# Fitting a nanobody to an S24/S26 peptidase domain

The target is a peptidase S24/S26A/S26B/S26C domain-containing protein from Comamonadaceae, and the sequence here may be just one domain of it.

Target sequence: MVMIPTTVPVNRYTFALRVQGDSMEPRFTEGMLLIVEPELDPQPGDYVIVKNGSEETTFKQLIKDGADWYLKPLNPRYPIRALGKDTIVGVVRGVTEQFR

The binder is a 119-residue nanobody. Both chains are numbered sequentially, with no antibody numbering scheme.

Starting nanobody: QVKLQESGGGLVQPGGSLRLSCASSVPTSILIRMGWYRQAPGKQRELVAGIVSLGMPVYADSVKGRFTISRDDAKNTVFLQMNSLTTEDTAVYYCNALERLLVERQEYWGQGTQVTVSS

The site on the target combines strand residues, including Phe15, Lys51, Trp69, Ile88 and Val89, with loops carrying Arg12, Tyr13 and the partly acidic stretch from Pro38 to Pro42. Every structure and outcome here is computed, and none has been checked at the bench.

Each trial applies one or more swaps to the incumbent, the best design so far. Swapped residues always belong to the nanobody.

## CDR3 and its neighbors at the acidic loop

Does the nanobody hold on any differently with Ile32→Pro in CDR1 and Arg100→Lys in CDR3? Yes, it is predicted to bind far worse, and no reliable complex emerges. In the incumbent, Ile32 rests on target Val89. Arg100 lies against target Pro42 and Ile88 while hydrogen bonding to the backbone of Pro38, Leu40 and Ile88. Lysine keeps the charge but lacks arginine's broad fan of donors, and proline restricts the loop, so either could be responsible.

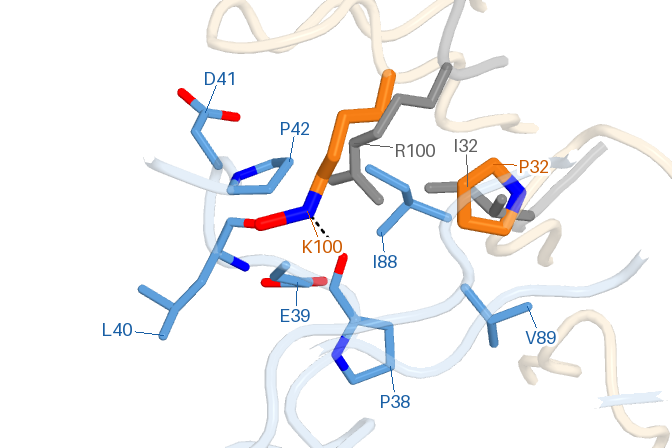
Arg100→Lys and Ile32→Pro with target Pro38 to Pro42, Ile88 and Val89; old side chains are gray, new ones orange and target residues blue. These views use one predicted model apiece and draw its polar contacts as dashes; a bond that most other predictions lack is treated as absent in the text.

Does Leu102→Ile bring stronger binding? No, predicted binding matches the incumbent's. This CDR3 residue trades a contact with target Leu83 for one with Trp69. One hydrophobic partner seems about as good as the other, and leucine stays.

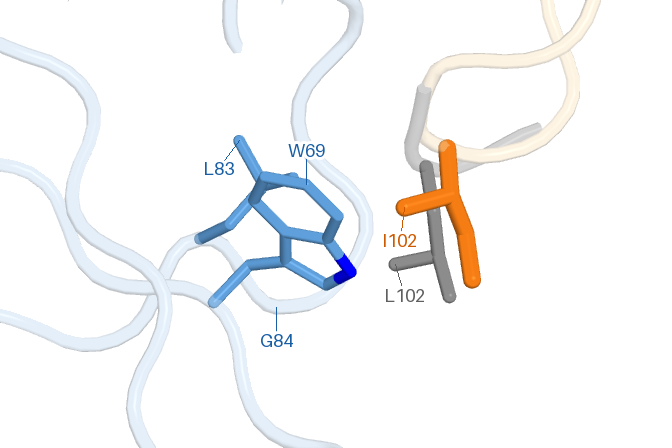
Leu102→Ile beside target Trp69, Leu83 and Gly84.

Do Ile30→Ser, Met56→Gln and Asn96→Thr, one in each CDR, cost affinity? No, predicted affinity rises, and all three are carried forward. Position 30 only grazes target Thr87 before and after, and the other two have no lasting target contact. Elsewhere, the nanobody's Leu98 takes over from its Arg33 in packing against target Glu39. These contacts don't explain the gain or single out a swap.

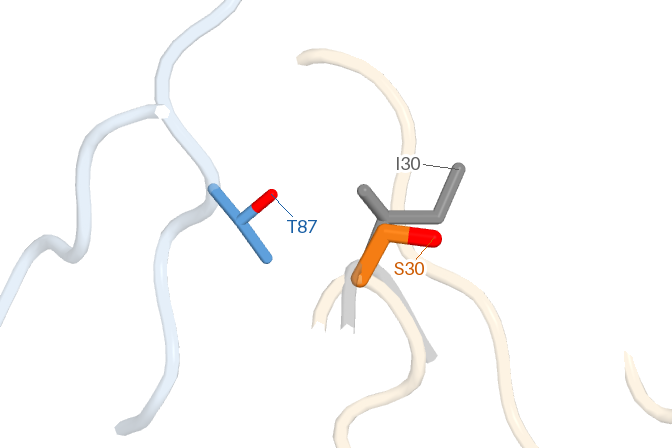
Ile30→Ser beside target Thr87.

Is the Arg100→Trp variant a worse binder than the incumbent? Yes, it is predicted to be worse, so arginine stays. Tryptophan lies against target Leu40, Asp41, Pro42 and Ile88, but the hydrogen bonds to the target backbone disappear. Because this swap comes alone, it is good evidence that bulk cannot replace arginine's ability to reach several carbonyl oxygens at once.

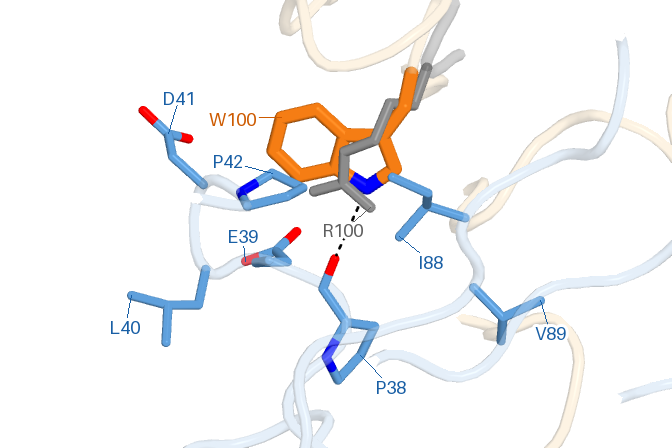
Arg100→Trp with target Pro38 to Pro42, Ile88 and Val89.

Do Arg33→Asp and Arg100→Phe change the nanobody's grip? Yes, the predicted grip is far weaker, with no trustworthy docking. Arg33, in CDR1, had packed against target Tyr13 and formed a salt bridge with Glu39, where aspartate would bring a like charge. Phenylalanine's ring cannot supply Arg100's hydrogen bonds. Both are plausible causes, and the trial cannot separate them.

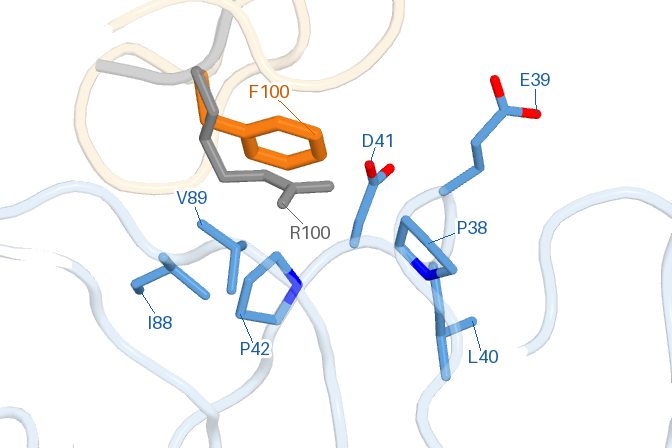
Arg100→Phe, laid onto the earlier design's pose, with target Pro38 to Pro42, Ile88 and Val89.

Do Glu104→Arg and Arg105→Lys in CDR3 strengthen binding? Yes, stronger binding is predicted, and the pair joins the incumbent. Glu104 had no steady partner, while Arg104 brushes target Asp41. Lys105 keeps the old arginine's hydrogen bond to the target's Glu39 backbone and its salt bridge with Asp41. It also packs against Glu39 and adds a backbone hydrogen bond to Asp41. A closer fit and more positive charge near this acidic loop may both help.

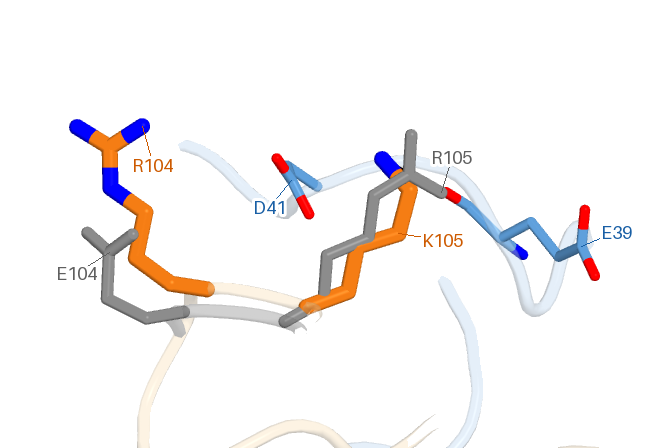
Glu104→Arg and Arg105→Lys beside target Glu39 and Asp41.

## The strand surface and the CDR3 contacts beside it

Do Ile51→Phe and Gly55→Leu in CDR2 give up affinity? Yes, the prediction falls, and neither is kept. Position 51 only skims target Tyr13 in either form. Leu55 reaches target Phe15, which glycine hardly touched, but the nanobody's Leu54 loses that ring and its Ser29 loses a hydrogen bond to target Glu55. Despite new packing on target Pro38 and Asp41, the added bulk may displace an existing fit.

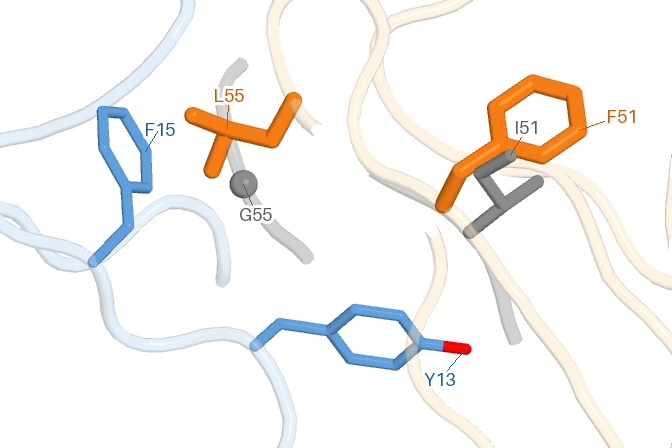
Ile51→Phe and Gly55→Leu beside target Tyr13 and Phe15.

Is Leu102→Ile worse in the current incumbent? No, predicted binding is equivalent, and leucine remains. It now only grazes target Trp69, Leu83, Gly84 and Ile88, whereas isoleucine settles on Trp69. The nanobody's Arg100 gains contact with target Thr87, while its Lys105 loses the backbone hydrogen bond to Asp41. The changes appear to even out.

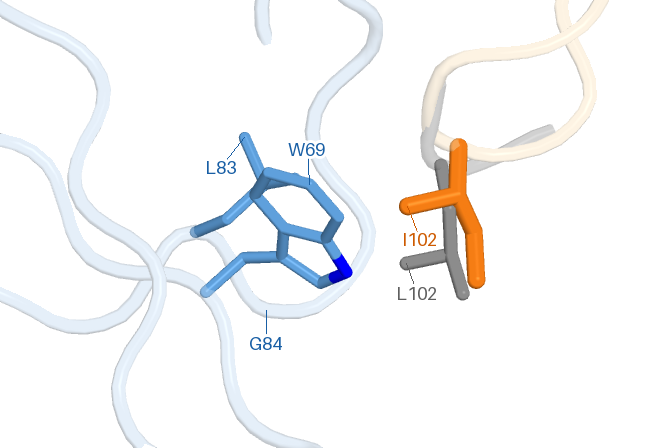
Leu102→Ile with target Trp69, Leu83 and Gly84.

Does the hold change with Ser53→Thr in CDR2 and Arg100→Pro? Yes, it is modelled as far weaker. Ser53's hydrogen bond to target Lys51 gives way to packing against Lys51 and Val89. Proline touches target Thr87 and retains none of Arg100's contacts. The nanobody's Lys105 also loses its hydrogen bonds to target Glu39 and Asp41, gaining one to the Leu40 backbone. Given the tryptophan result, losing arginine is the likelier cause, though it isn't isolated here.

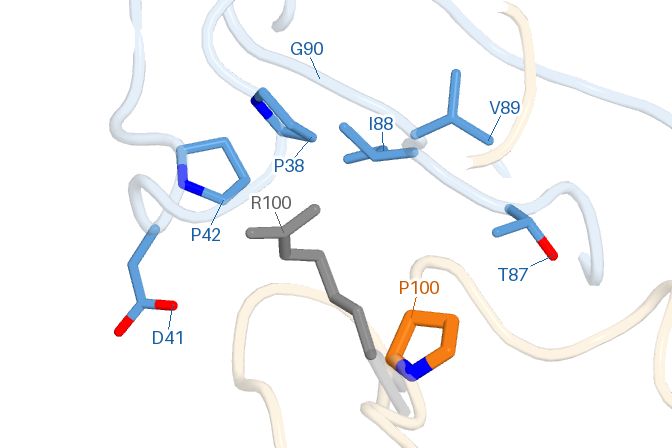
Arg100→Pro with target Pro38, Asp41, Pro42 and Thr87 to Gly90.

Does Ser53→Leu alone tighten binding? No, the prediction is about level, and serine stays. Leucine gives up the hydrogen bond to target Lys51 and leans on Val89. The nanobody's Ile32 loses Val89, and its Ser29 loses hydrogen bonds to target Lys51 and Glu55. Those polar links look dispensable, at least when a hydrophobic contact comes in exchange.

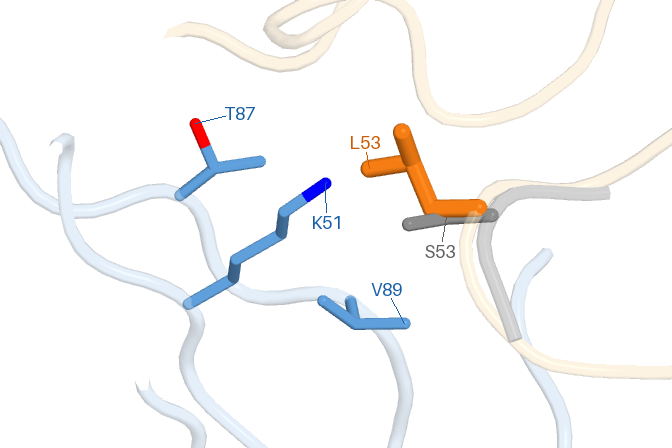
Ser53→Leu among target Lys51, Thr87 and Val89.

Do Arg33→Leu, Gly50→Asn and Val103→Ala lower affinity? Yes, predicted affinity drops sharply, and no dependable complex forms. Leucine cannot keep Arg33's salt bridge to target Glu39. Asparagine adds a side chain in CDR2 where glycine just brushed target Tyr13. Alanine shortens a CDR3 residue that nestled against target Pro42 and Trp69. Lost charge, crowding or a cavity could each contribute.

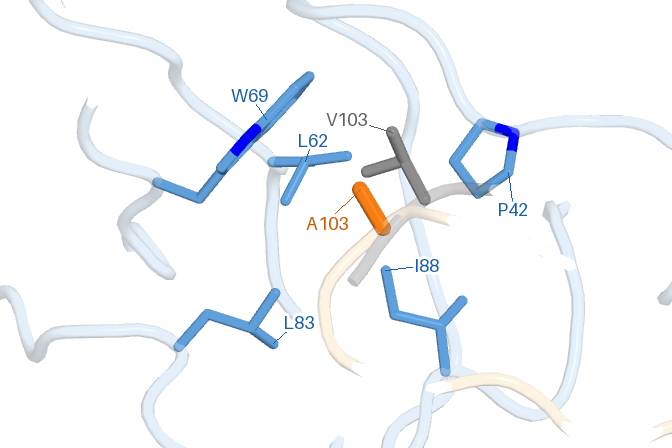
Val103→Ala with target Pro42, Leu62, Trp69, Leu83 and Ile88.

## The rim of the interface

Is the Pro57→Thr variant a poorer binder? No, it is predicted to be equivalent and isn't kept. Neither residue at this CDR2 position steadily touches the target. Nearby, the nanobody's Val52 and Gln56 gain packing on target Phe15, and its Leu54 reaches Leu17. Removing proline may let the loop shift, but the extra contacts bring no clear benefit.

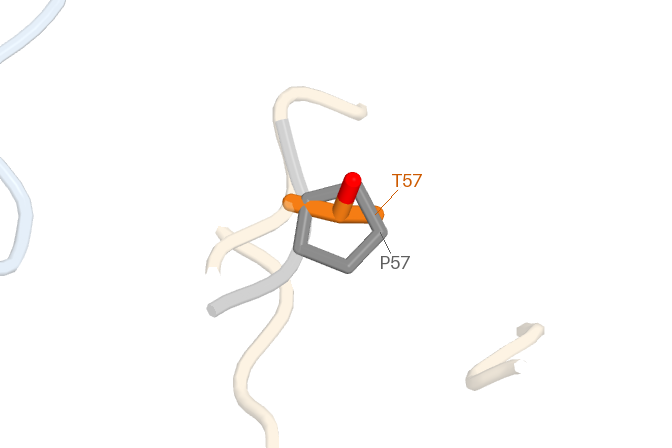
Pro57→Thr, with no target residue close enough to draw.

Do Thr96→Asn, Leu101→Ile and Leu102→Ile in CDR3 alter the grip? Not really; the prediction is much as before, and the incumbent stands. Positions 96 and 101 stay without steady target contacts, and Ile102 again finds target Trp69. Restoring Asn96 at no evident cost hints that threonine was not the main source of the earlier gain.

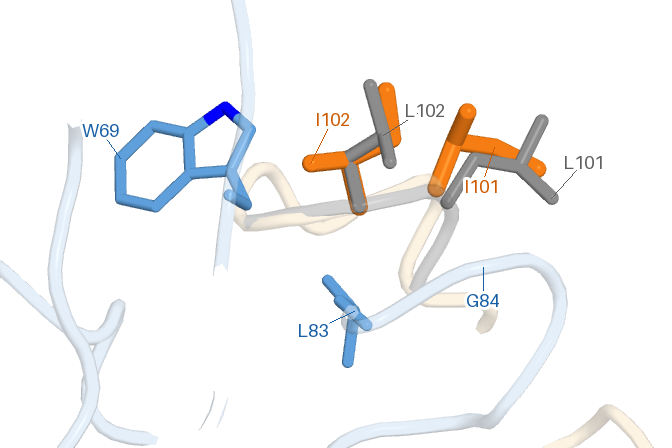
Leu101→Ile and Leu102→Ile, with target Trp69, Leu83 and Gly84.

## Around the target's Tyr13 and Glu39

Do Ile32→Tyr, Val52→Ile and Gly55→Leu make binding stronger? No, it is predicted to weaken greatly, with no credible binding arrangement. Ile32 had rested on target Val89 and Val52 on Tyr13, while Gly55 grazed Phe15. Every swap adds bulk, so crowding is a reasonable guess, though none can be blamed individually.

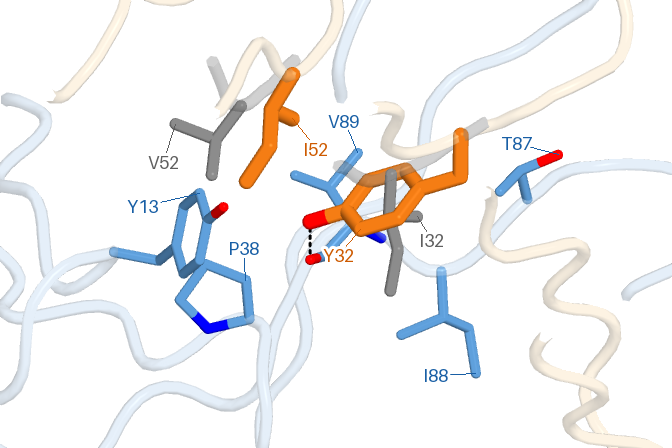
Ile32→Tyr and Val52→Ile with target Tyr13, Pro38 and Thr87 to Val89.

Do Ser30→His, Ile51→Arg and Lys105→Tyr sacrifice affinity? Yes, the predicted loss is large. Positions 30 and 51 still only brush target Thr87 and Tyr13, respectively. Tyr105 keeps the hydrogen bond to the target's Glu39 backbone and lies along Glu39, Leu40 and Asp41, but loses both the salt bridge and the backbone hydrogen bond to Asp41. The nanobody's Ser29 and Ser53 also lose hydrogen bonds to target Glu55 and Lys51. Removing charge at 105 may matter, but so may accommodating arginine at 51.

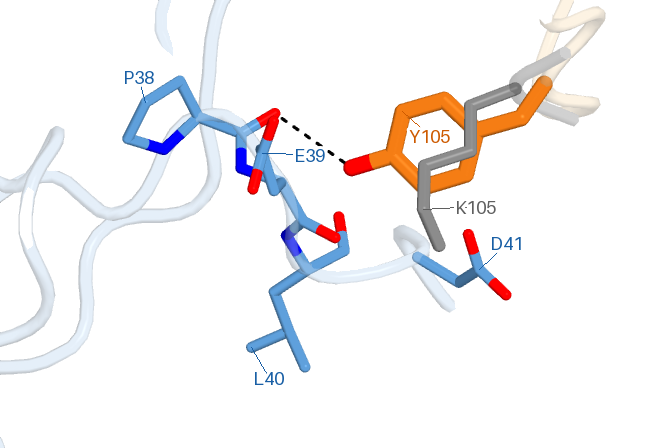
Lys105→Tyr along target Pro38, Glu39, Leu40 and Asp41.

Is the Arg33→Ile variant worse than the incumbent? No, it is predicted to bind better, and it becomes the incumbent. Isoleucine gives up the salt bridge to target Glu39, keeps Tyr13 and adds Pro38. The nanobody's Val52 gains target Phe15, and its Lys105 trades the Asp41 salt bridge for packing. Its Ser29 and Leu47 lose contact with target Glu55 and Arg12, respectively. A compact hydrophobic side chain apparently suits the tyrosine and proline rings better than a long charged one. This also suggests that lost charge alone did not sink the Leu33 combination.

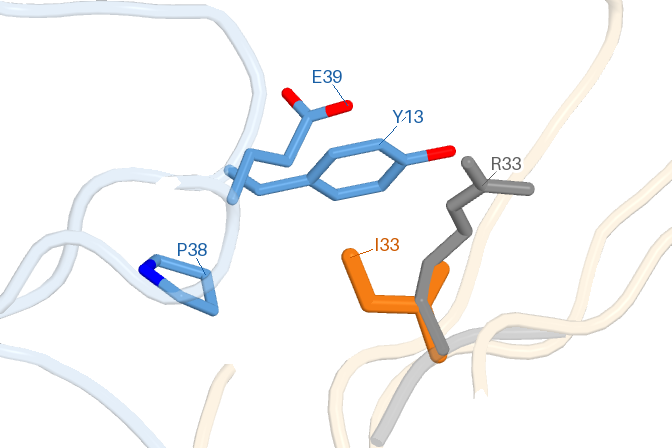
Arg33→Ile with target Tyr13, Pro38 and Glu39.

## What this target wants

That last variant is the best overall, carrying Ile30→Ser, Arg33→Ile, Met56→Gln, Asn96→Thr, Glu104→Arg and Arg105→Lys. It is predicted to bind far better than the start, though confidence in its modelled interface is only moderate.

Final nanobody: QVKLQESGGGLVQPGGSLRLSCASSVPTSSLIIMGWYRQAPGKQRELVAGIVSLGQPVYADSVKGRFTISRDDAKNTVFLQMNSLTTEDTAVYYCTALERLLVRKQEYWGQGTQVTVSS

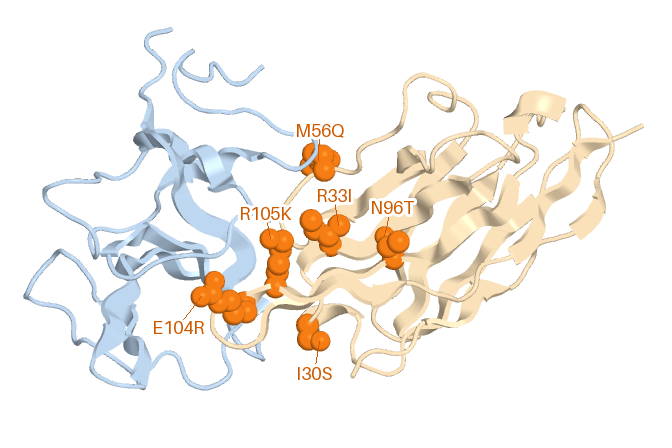
The whole final complex, with the target pale blue, the nanobody pale orange and side chains that differ from the start as orange spheres.

Above all, the predictions favor arginine at nanobody position 100. It hydrogen bonds to the target backbone at Pro38, Leu40 and Ile88 and, in the final design, forms a salt bridge with Asp41. Every variant replacing it fares worse. Arg104 and Lys105 are favored as a pair beside the same acidic loop.

The rest of the interface leans on modest hydrophobic side chains. Isoleucine at 33 suits target Tyr13 and Pro38. Supported less directly, Ile32 covers target Val89, Val52 and Val58 meet Tyr13, Leu54 spans Phe15, Leu17, Thr57 and Val89, and Val103 sits against Pro42 and Trp69. Positions 53, 57 and 102 tolerate the alternatives tried singly.

The predictions argue against replacing Arg100 and, less certainly, against adding bulk at 32 or at 50, 51, 52 and 55 in CDR2, shrinking Val103, or putting tyrosine at 105. Those swaps appear only in combinations, so they are best treated as cautions.